The target is a single-stranded DNA binding protein from Nitzschia.

Target sequence: MVKINLFSGSIKILEDSYHSLVTKDYKIIIAPASIIYQKQCKQISIIVWKHLEYQKHLKDRFFVSNKYLLVEGYLSFKNQAIISNMPKKKKHLVLKITKAYEIYKPF

Starting minibinder: HNPFADIFMGEKAKKVFNKIVKKGEQGDASQEVFNLLKELKELVEEPEDLYVIVALLKEKKAQESYFELVKKLLQ

In silico complex, binder last:
């Protein structure tokens, strides 16, 4: 399936990130964030699949509470909680980040 | 425990994941763990989510070994 949910934009990191060193080569970084310029505020989660050798530019200090980032990545829906006879209450948006730059608070 | 687990796993998937967590705490890397990962693969939205889910494990040795099992499972 072709990926069709490309995203480029500004986000705010809402809480300090979760970091997990998965292998010698890779770290996973996950954090709650929000998209800054939407009429309706939408909370998302970001995921960074960081290669420790080739993506050193993705600094850990980018992914801490109250940081603003200009990012590029792919959006997807996640939510597996299904209750019989009830509609699903939530889907959660996840942004899988491929590029990130620290920016100054825009206001 | 981890607030991100709900993002990737529904109720059935979390039950299987909890068995994998227990195996990780015991240092188990047997065929049974591989079979649990196969079962979990069928319960997640994208097969690649297994890599992120394994990253949620507390035990570092389990993370590393189960990451390799996921690589084998997805290839």
């Amino acid at each position: 399936m072709v990926k069709i949910n490309l995203f480029s934009g500004s986000i705010k990191i809402l809480e300090d990130s979760y970091h997990s060193l998965v292998t010698k080569d890779y770290k996973i970084i996950i954090a709650p964030a929000s998209i800054i310029y939407q009429k309706q505020c939408k909370q998302i989660s970001i995921i960074v699949w960081k290669h420790l050798e080739y993506q050193k530019h993705l600094k850990d200090r980018f992914f801490v509470s109250n940081k603003y980032l200009l990012v590029e990545g792919y959006l997807s829906f996640k939510n597996q909680a299904i209750i019989s006879n009830m509609p699903k209450k939530k889907k959660h948006l996840v942004l899988k980040i491929t590029k990130a730059y620290e920016i100054y608070k825009p206001f | 425990h981890n607030p991100f687990a709900d993002i990737f796993m529904g109720e059935k998937a979390k039950k299987v994941f909890n068995k994998i967590v227990k195996k990780g705490e015991q240092g188990d890397a047997s065929q049974e763990v591989f079979n649990l990962l196969k079962e979990l693969k069928e319960l997640v939205e994208e097969p690649e989510d297994l890599y992120v889910i394994v990253a949620l494990l507390k035990e570092k040795k389990a993370q590393e070994s189960y990451f390799e099992l996921v690589k084998k499972l997805l290839q």

All structures and binding outcomes here are computed predictions, not measurements.

What happens when the binder has isoleucine in place of Ala55 and tyrosine in place of Lys60? In the starting design, our first reference, Ala55 touches target Ile28 and hydrogen-bonds through its backbone to target Tyr18. Lys60 grazes target Leu21.

Prediction: The swaps are expected to hurt. No reliable pose emerges, and crowding by the bulkier isoleucine is one possible reason.

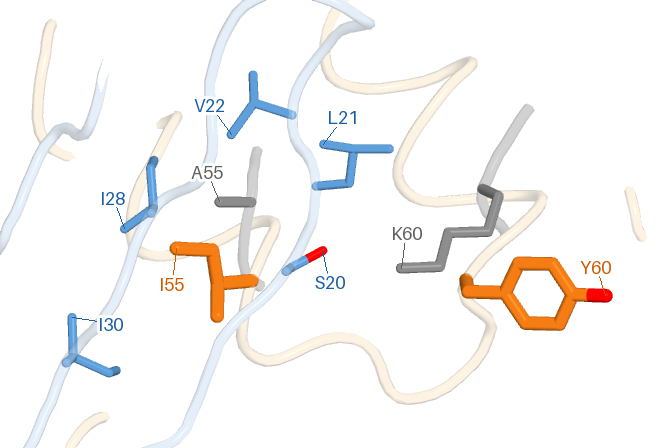
Isoleucine 55 and tyrosine 60 near target Leu21 and Ile28, with old side chains gray, new ones orange and target residues blue. Dashes in these pictures mark polar contacts in a single prediction; only those that persist from model to model count as bonds in the text.

How does tyrosine in place of Ile7 fare, with serine in place of Val44 and valine in place of Phe67? Ile7 meets target Lys78 and His92, Val44 has no steady partner, and Phe67 covers target Val22, Thr23 and Trp49.

Prediction: A large predicted loss, with the binder's placement uncertain. Valine may be too short to cover the phenylalanine's patch.

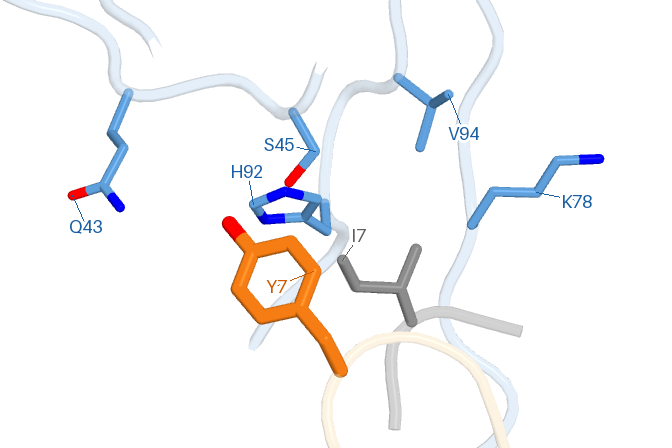
Tyrosine 7, overlaid on the reference pose, near target Lys78 and His92.

What about asparagine in place of Gly10, lysine in place of Glu32 and isoleucine in place of Val54? Only Gly10, in a loop, reaches the target, brushing its Gln80.

Prediction: The calculation disfavors this variant and finds no dependable pose. The contacts do not explain why.

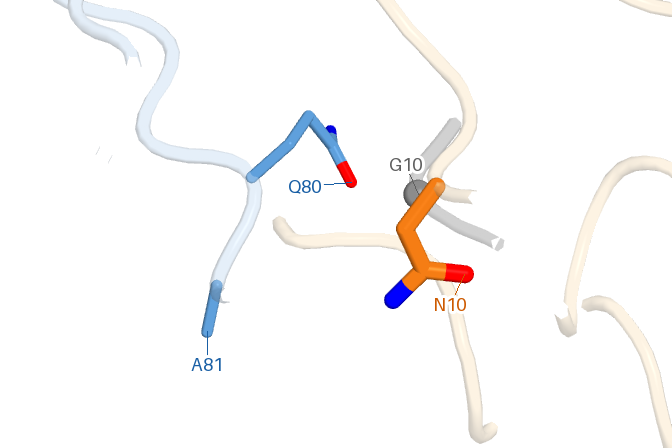
Asparagine 10 near target Gln80 and Ala81.

What follows from valine in place of Tyr51, phenylalanine in place of Leu56 and glutamate in place of Lys60? Tyr51 rests on target Trp49 and Leu56 on target Tyr18, while Lys60 skims target Leu21.

Prediction: A predicted loss, with no clear pose. Removing the ring beside target Trp49 may contribute.

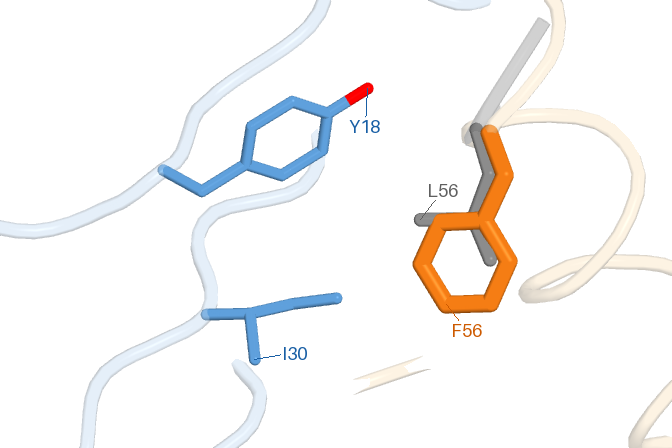
Phenylalanine 56 near target Tyr18 and Ile30.

How do proline in place of Lys58 and methionine in place of Gln63 compare? Lys58 lies in a loop without steady target contact, and Gln63, on helix 5, hydrogen-bonds to target Ser20.

Prediction: The pair is expected to help and becomes the reference. Met63 trades the hydrogen bond for packing against target Val22. Binder Asp6 gains a backbone hydrogen bond to target Gln80, and binder Glu45 reaches target Ile83. Methionine may suit the nonpolar valine, while Pro58, still off the interface, may stiffen its loop. Neither effect is isolated.

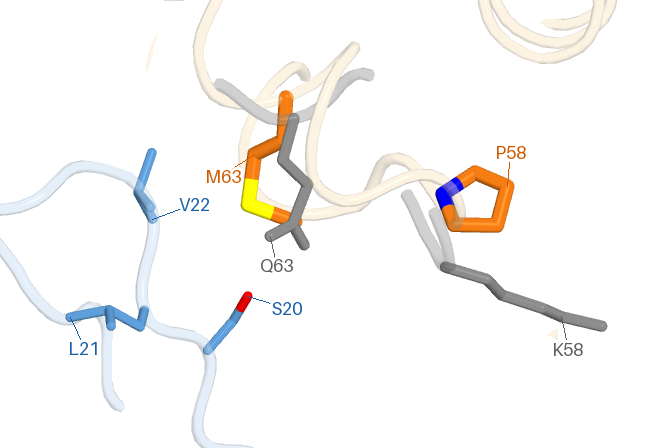
Methionine 63 and proline 58, with target Ser20, Leu21 and Val22.

What comes of methionine in place of Glu48 and isoleucine in place of Phe67? Glu48 has no lasting contact, whereas Phe67 lies against target Val22, Thr23 and Trp49.

Prediction: The calculation strongly disfavors the pair, leaving the pose unresolved. Both variants with a smaller, branched residue at 67 fare badly, suggesting that this patch prefers a broad ring.

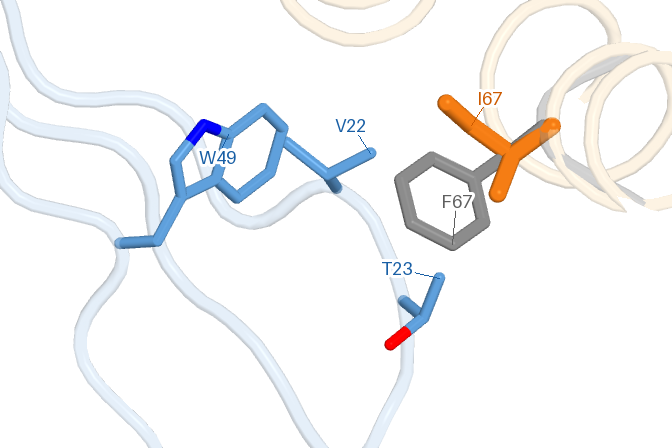
Isoleucine 67, overlaid on the reference pose, near target Val22, Thr23 and Trp49.

What if the binder has threonine in place of Asp6, valine in place of Leu56 and tyrosine in place of Met63? The Asp6 backbone bonds to target Gln80, Leu56 lightly touches target Tyr18 and Ile30, and Met63 meets target Val22.

Prediction: These swaps are expected to hurt greatly, and no pose is trustworthy. A rigid tyrosine may fit poorly where flexible methionine sat.

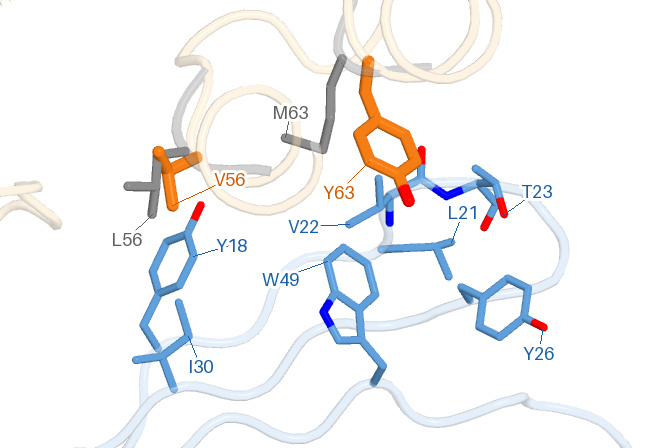
Valine 56 and tyrosine 63, overlaid on the reference pose, near target Tyr18 and Val22.

What do aspartate in place of Glu45 and phenylalanine in place of Val52 do? Glu45 lies along target Lys78, Asn79 and Ile83, hydrogen-bonding to the Asn79 backbone. Val52, on helix 4, contacts target Ile28, Ile47 and Trp49.

Prediction: A predicted loss. Asp45 keeps the backbone bond and adds a bond to target Gln80, but packs only against target Lys78. Phe52 adds target Lys96, which also forms a salt bridge with binder Glu48. Binder Ile7 and Phe8 both leave target Lys78, which may offset the new contacts.

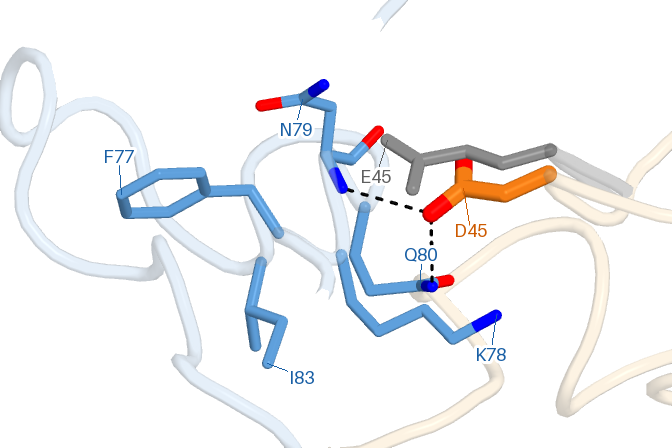
Aspartate 45 near target Lys78, Asn79 and Gln80.

How does aspartate in place of Glu45 fare alongside histidine in place of Lys14 and serine in place of Glu42? Glu45 contacts target Lys78, Asn79 and Ile83, and the other two have no steady partners.

Prediction: The calculation favors this variant, making it the reference. Asp45 packs against target Lys78 and Asn79, bonding to the latter's backbone and to target Gln80. His14 grazes target Ile82, Ser42 stays clear, and binder Ala55 gains a backbone bond to target Ser20. Aspartate appears in both a loss and a gain, so the accompanying swaps probably matter.

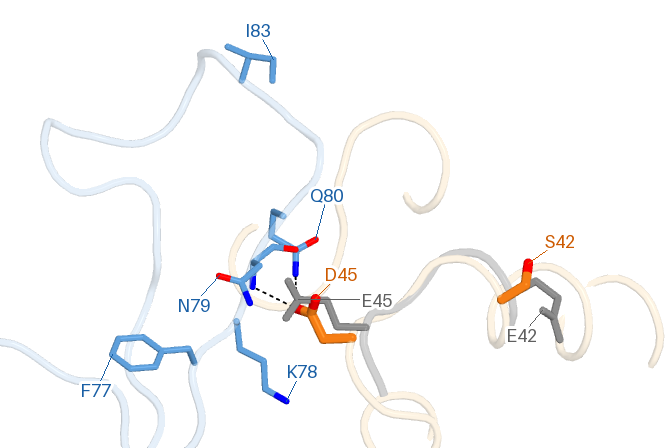
Aspartate 45 and serine 42, with target Lys78, Asn79 and Gln80.

What about histidine in place of Phe8 and glutamine in place of Glu64? Phe8, on helix 1, sits against target Ile47 and Lys78, while Glu64 brushes target Val22 and Thr23.

Prediction: A large predicted loss. The binder shifts, taking His8 to target Ala81 and Ser84, while Gln64 bonds to the backbone of target Leu21 and Val22. Binder Ile7 and Val52 lose packing. Polar histidine may be a poor partner for target Ile47.

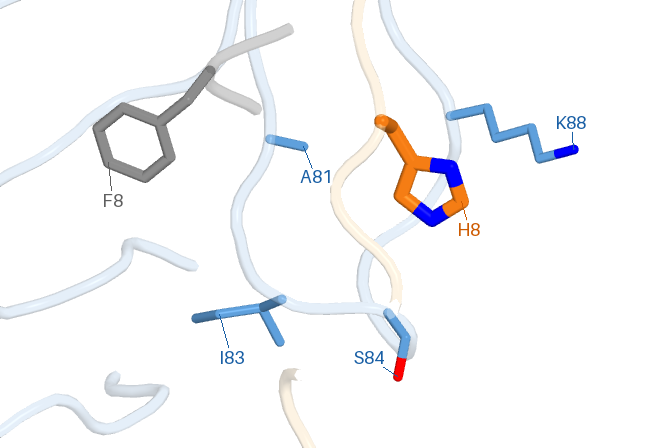
Histidine 8 near target Ala81 and Ser84, with the old binder overlaid on the new pose.

What results from tryptophan in place of Phe4 and glutamate in place of Asp6? Phe4 nestles among target Tyr18, Ile30, Ala31 and Pro32, and Asp6 now only skims target Gln80.

Prediction: The pair is expected to hurt badly. Trp4 keeps those partners and adds target Ser45, Glu6 still skims target Gln80, and binder Ile7 leaves target Lys78. These modest changes do not explain so large a loss.

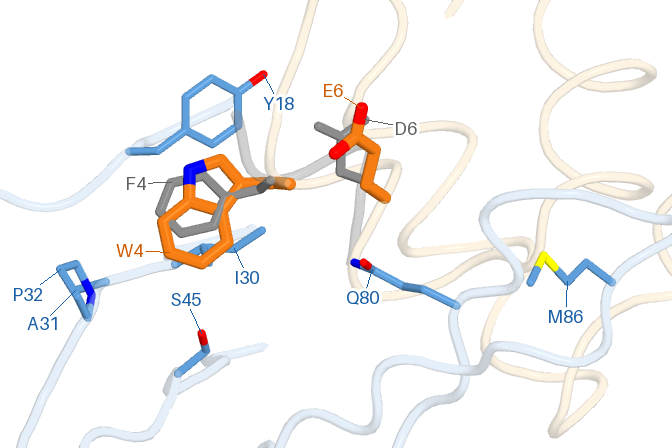
Tryptophan 4 and glutamate 6, with target Tyr18, Ile30 and Gln80.

How do phenylalanine in place of Asp49 and alanine in place of Val52 compare? Asp49 forms a salt bridge with target Lys78, and Val52 touches target Ile28 and Trp49.

Prediction: The calculation strongly disfavors them and cannot place the binder reliably. Losing a charge pair while shrinking a nonpolar contact is a plausible cause.

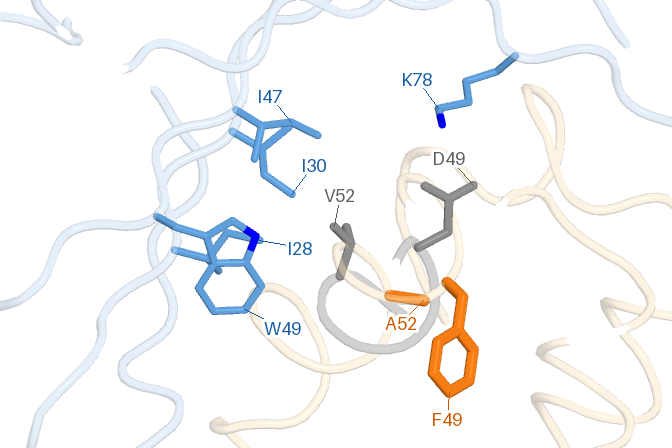
Alanine 52 and phenylalanine 49, overlaid on the reference pose, near target Ile28, Trp49 and Lys78.

What happens with serine in place of Gly10 and tyrosine in place of Asp45? Both old residues hydrogen-bond to target Gln80, glycine through its backbone. Asp45 also contacts target Lys78 and bonds to the backbone of target Asn79.

Prediction: A large predicted loss. Ser10 has no steady contact, while Tyr45 lies against target Lys78 and Asn79, bonding to the latter. Both bonds to target Gln80 disappear, which may loosen the hold on that loop.

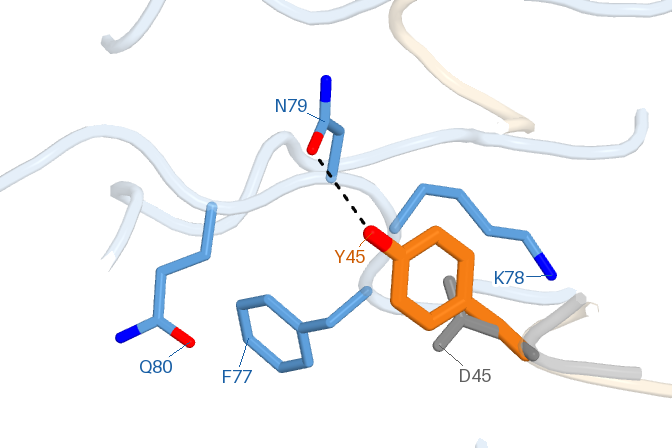
Tyrosine 45 near target Lys78, Asn79 and Gln80.

What comes of histidine in place of Phe4 and valine in place of Phe8? The first ring meets target Tyr18, Ile30, Ala31 and Pro32, and the second meets target Ile47 and Lys78.

Prediction: This variant is expected to hurt severely, and its pose is uncertain. Helix 1 probably needs more nonpolar surface to cover these target strands.

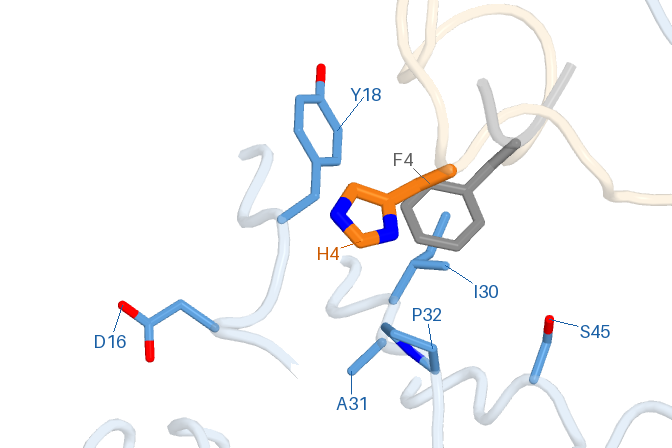
Histidine 4 near target Tyr18, Ile30 and Pro32.

What about phenylalanine in place of Glu11, isoleucine in place of Val52 and aspartate in place of Glu64? Val52 rests on target Ile28 and Trp49. Glu11 grazes target Ile82, and Glu64 grazes target Val22 and Thr23.

Prediction: The calculation disfavors the set. Phe11 has no steady partner, Ile52 and Asp64 keep the old contacts, and binder Lys60 gains a bond to target Ser20. No clear cause emerges.

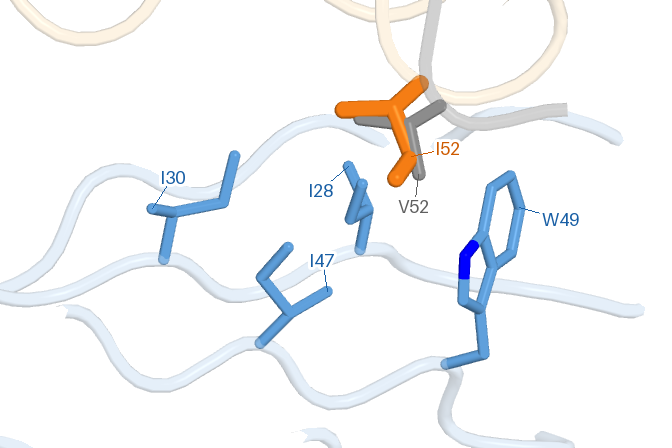
Isoleucine 52 near target Ile28 and Trp49.

How do glutamine in place of Glu48 and isoleucine in place of Tyr51 fare? Glu48 lacks a steady contact, while Tyr51 leans on target Trp49.

Prediction: A large predicted loss. Gln48 remains unengaged, Ile51 meets target Tyr26 instead, and binder Val52 loses target Ile28. As with valine earlier, a branched side chain at 51 may poorly replace packing between aromatic rings.

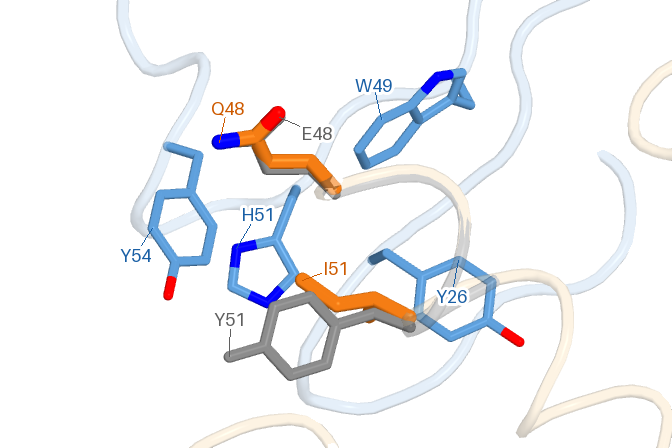
Isoleucine 51 and glutamine 48 near target Tyr26 and Trp49, with the old binder overlaid on the new pose.

What follows from leucine in place of Asn2, threonine in place of Asp45 and leucine in place of Val52? Asn2 brushes target Tyr18, Asp45 engages target Lys78, Asn79 and Gln80, and Val52 touches target Ile28 and Trp49.

Prediction: The calculation heavily disfavors this variant and yields no convincing pose. Threonine may fail to reproduce aspartate's hydrogen bonds, though any of the swaps could contribute.

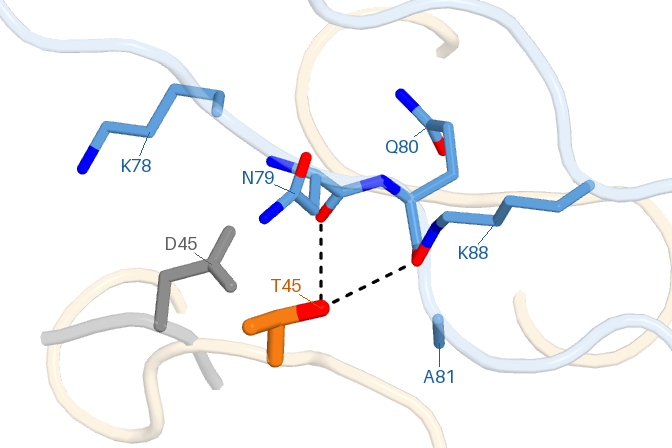
Threonine 45 near target Lys78, Asn79 and Gln80.

What do glutamine in place of Met9, methionine in place of Leu56 and leucine in place of Met63 do? Met9 skims target Gln80 and Ile82, Leu56 meets target Tyr18, and Met63 meets target Val22.

Prediction: They are expected to hurt greatly, with the pose left in doubt. Positions 56 and 63 stay nonpolar, so shape may matter there, or the polar Gln9 may be responsible.

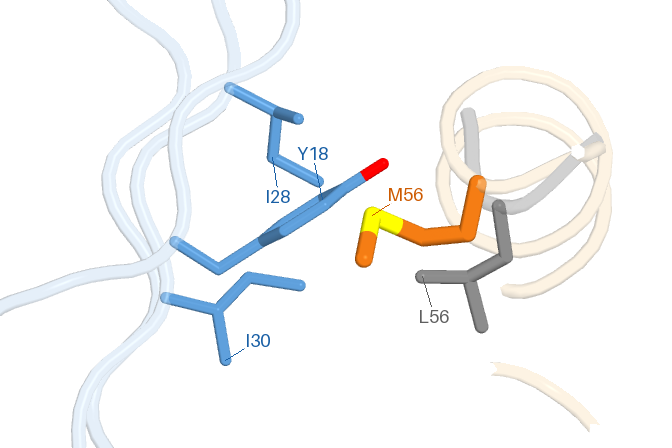
Methionine 56, overlaid on the reference pose, near target Tyr18, Ile28 and Ile30.

What results from phenylalanine in place of Val52 with lysine in place of Glu64? Val52 contacts target Ile28 and Trp49, and Glu64 lightly touches target Val22 and Thr23.

Prediction: A predicted gain, and both swaps are kept. Phe52 spans target Ile28, Ile47, Trp49 and Lys96, while Lys64 grazes target Leu21 and Val22. Binder Glu48 gains a salt bridge to target Lys96, and binder Asp6 a backbone bond to target His92. Binder Ile7 trades target Lys78 and His92 for Ser45. The ring may fill this largely nonpolar patch better, but it also appeared in a disfavored variant, so any benefit seems to depend on context.

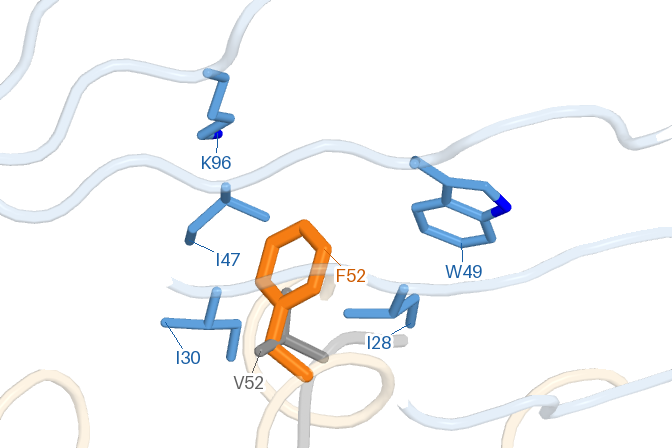
Phenylalanine 52 near target Ile28, Ile47, Trp49 and Lys96.

This variant is the best overall, strongly favored over the start by the calculation and with a confidently predicted interface. It carries His14, Ser42, Asp45, Phe52, Pro58, Met63 and Lys64.

Final sequence: HNPFADIFMGEKAHKVFNKIVKKGEQGDASQEVFNLLKELKSLVDEPEDLYFIVALLPEKKAMKSYFELVKKLLQ

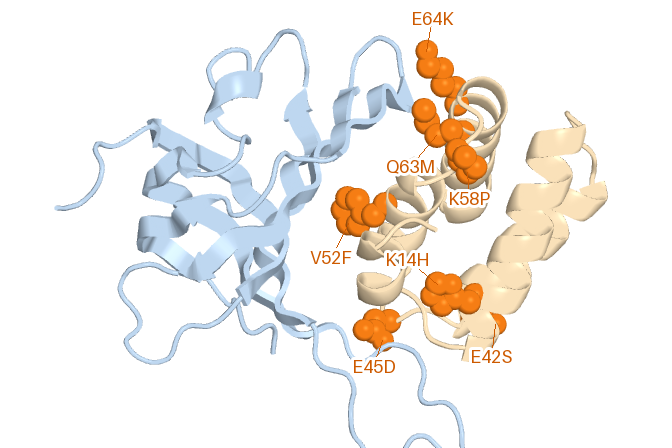
The final complex, with the target pale blue, the binder pale orange and side chains that differ from the start as orange spheres.

The predictions favor a binder that covers the target's strands with aromatic and other nonpolar side chains. On helix 1, that means Phe4 against target Tyr18, Ile30, Ala31 and Pro32, and Phe8 against target Ile47. Binder Tyr51, Phe52 and Phe67 gather around target Trp49, supported by a small Ala55 at target Ile28, Leu56 at target Tyr18 and a flexible Met63 at target Val22.

They also favor an acidic stretch alongside. Binder Asp45 hydrogen-bonds to the target loop at Asn79 and Gln80, while binder Glu46, Glu48 and Asp49 together pair with target Lys78 and Lys96.

The calculation disfavors variants that shrink the rings at binder positions 4, 8, 51 or 67, enlarge Phe4 to tryptophan, replace Gly10 or Leu56, or remove the acid at 45 or 49. Because every swap came with others, these preferences are inferences about combinations, and extra contacts alone do not ensure better predicted binding.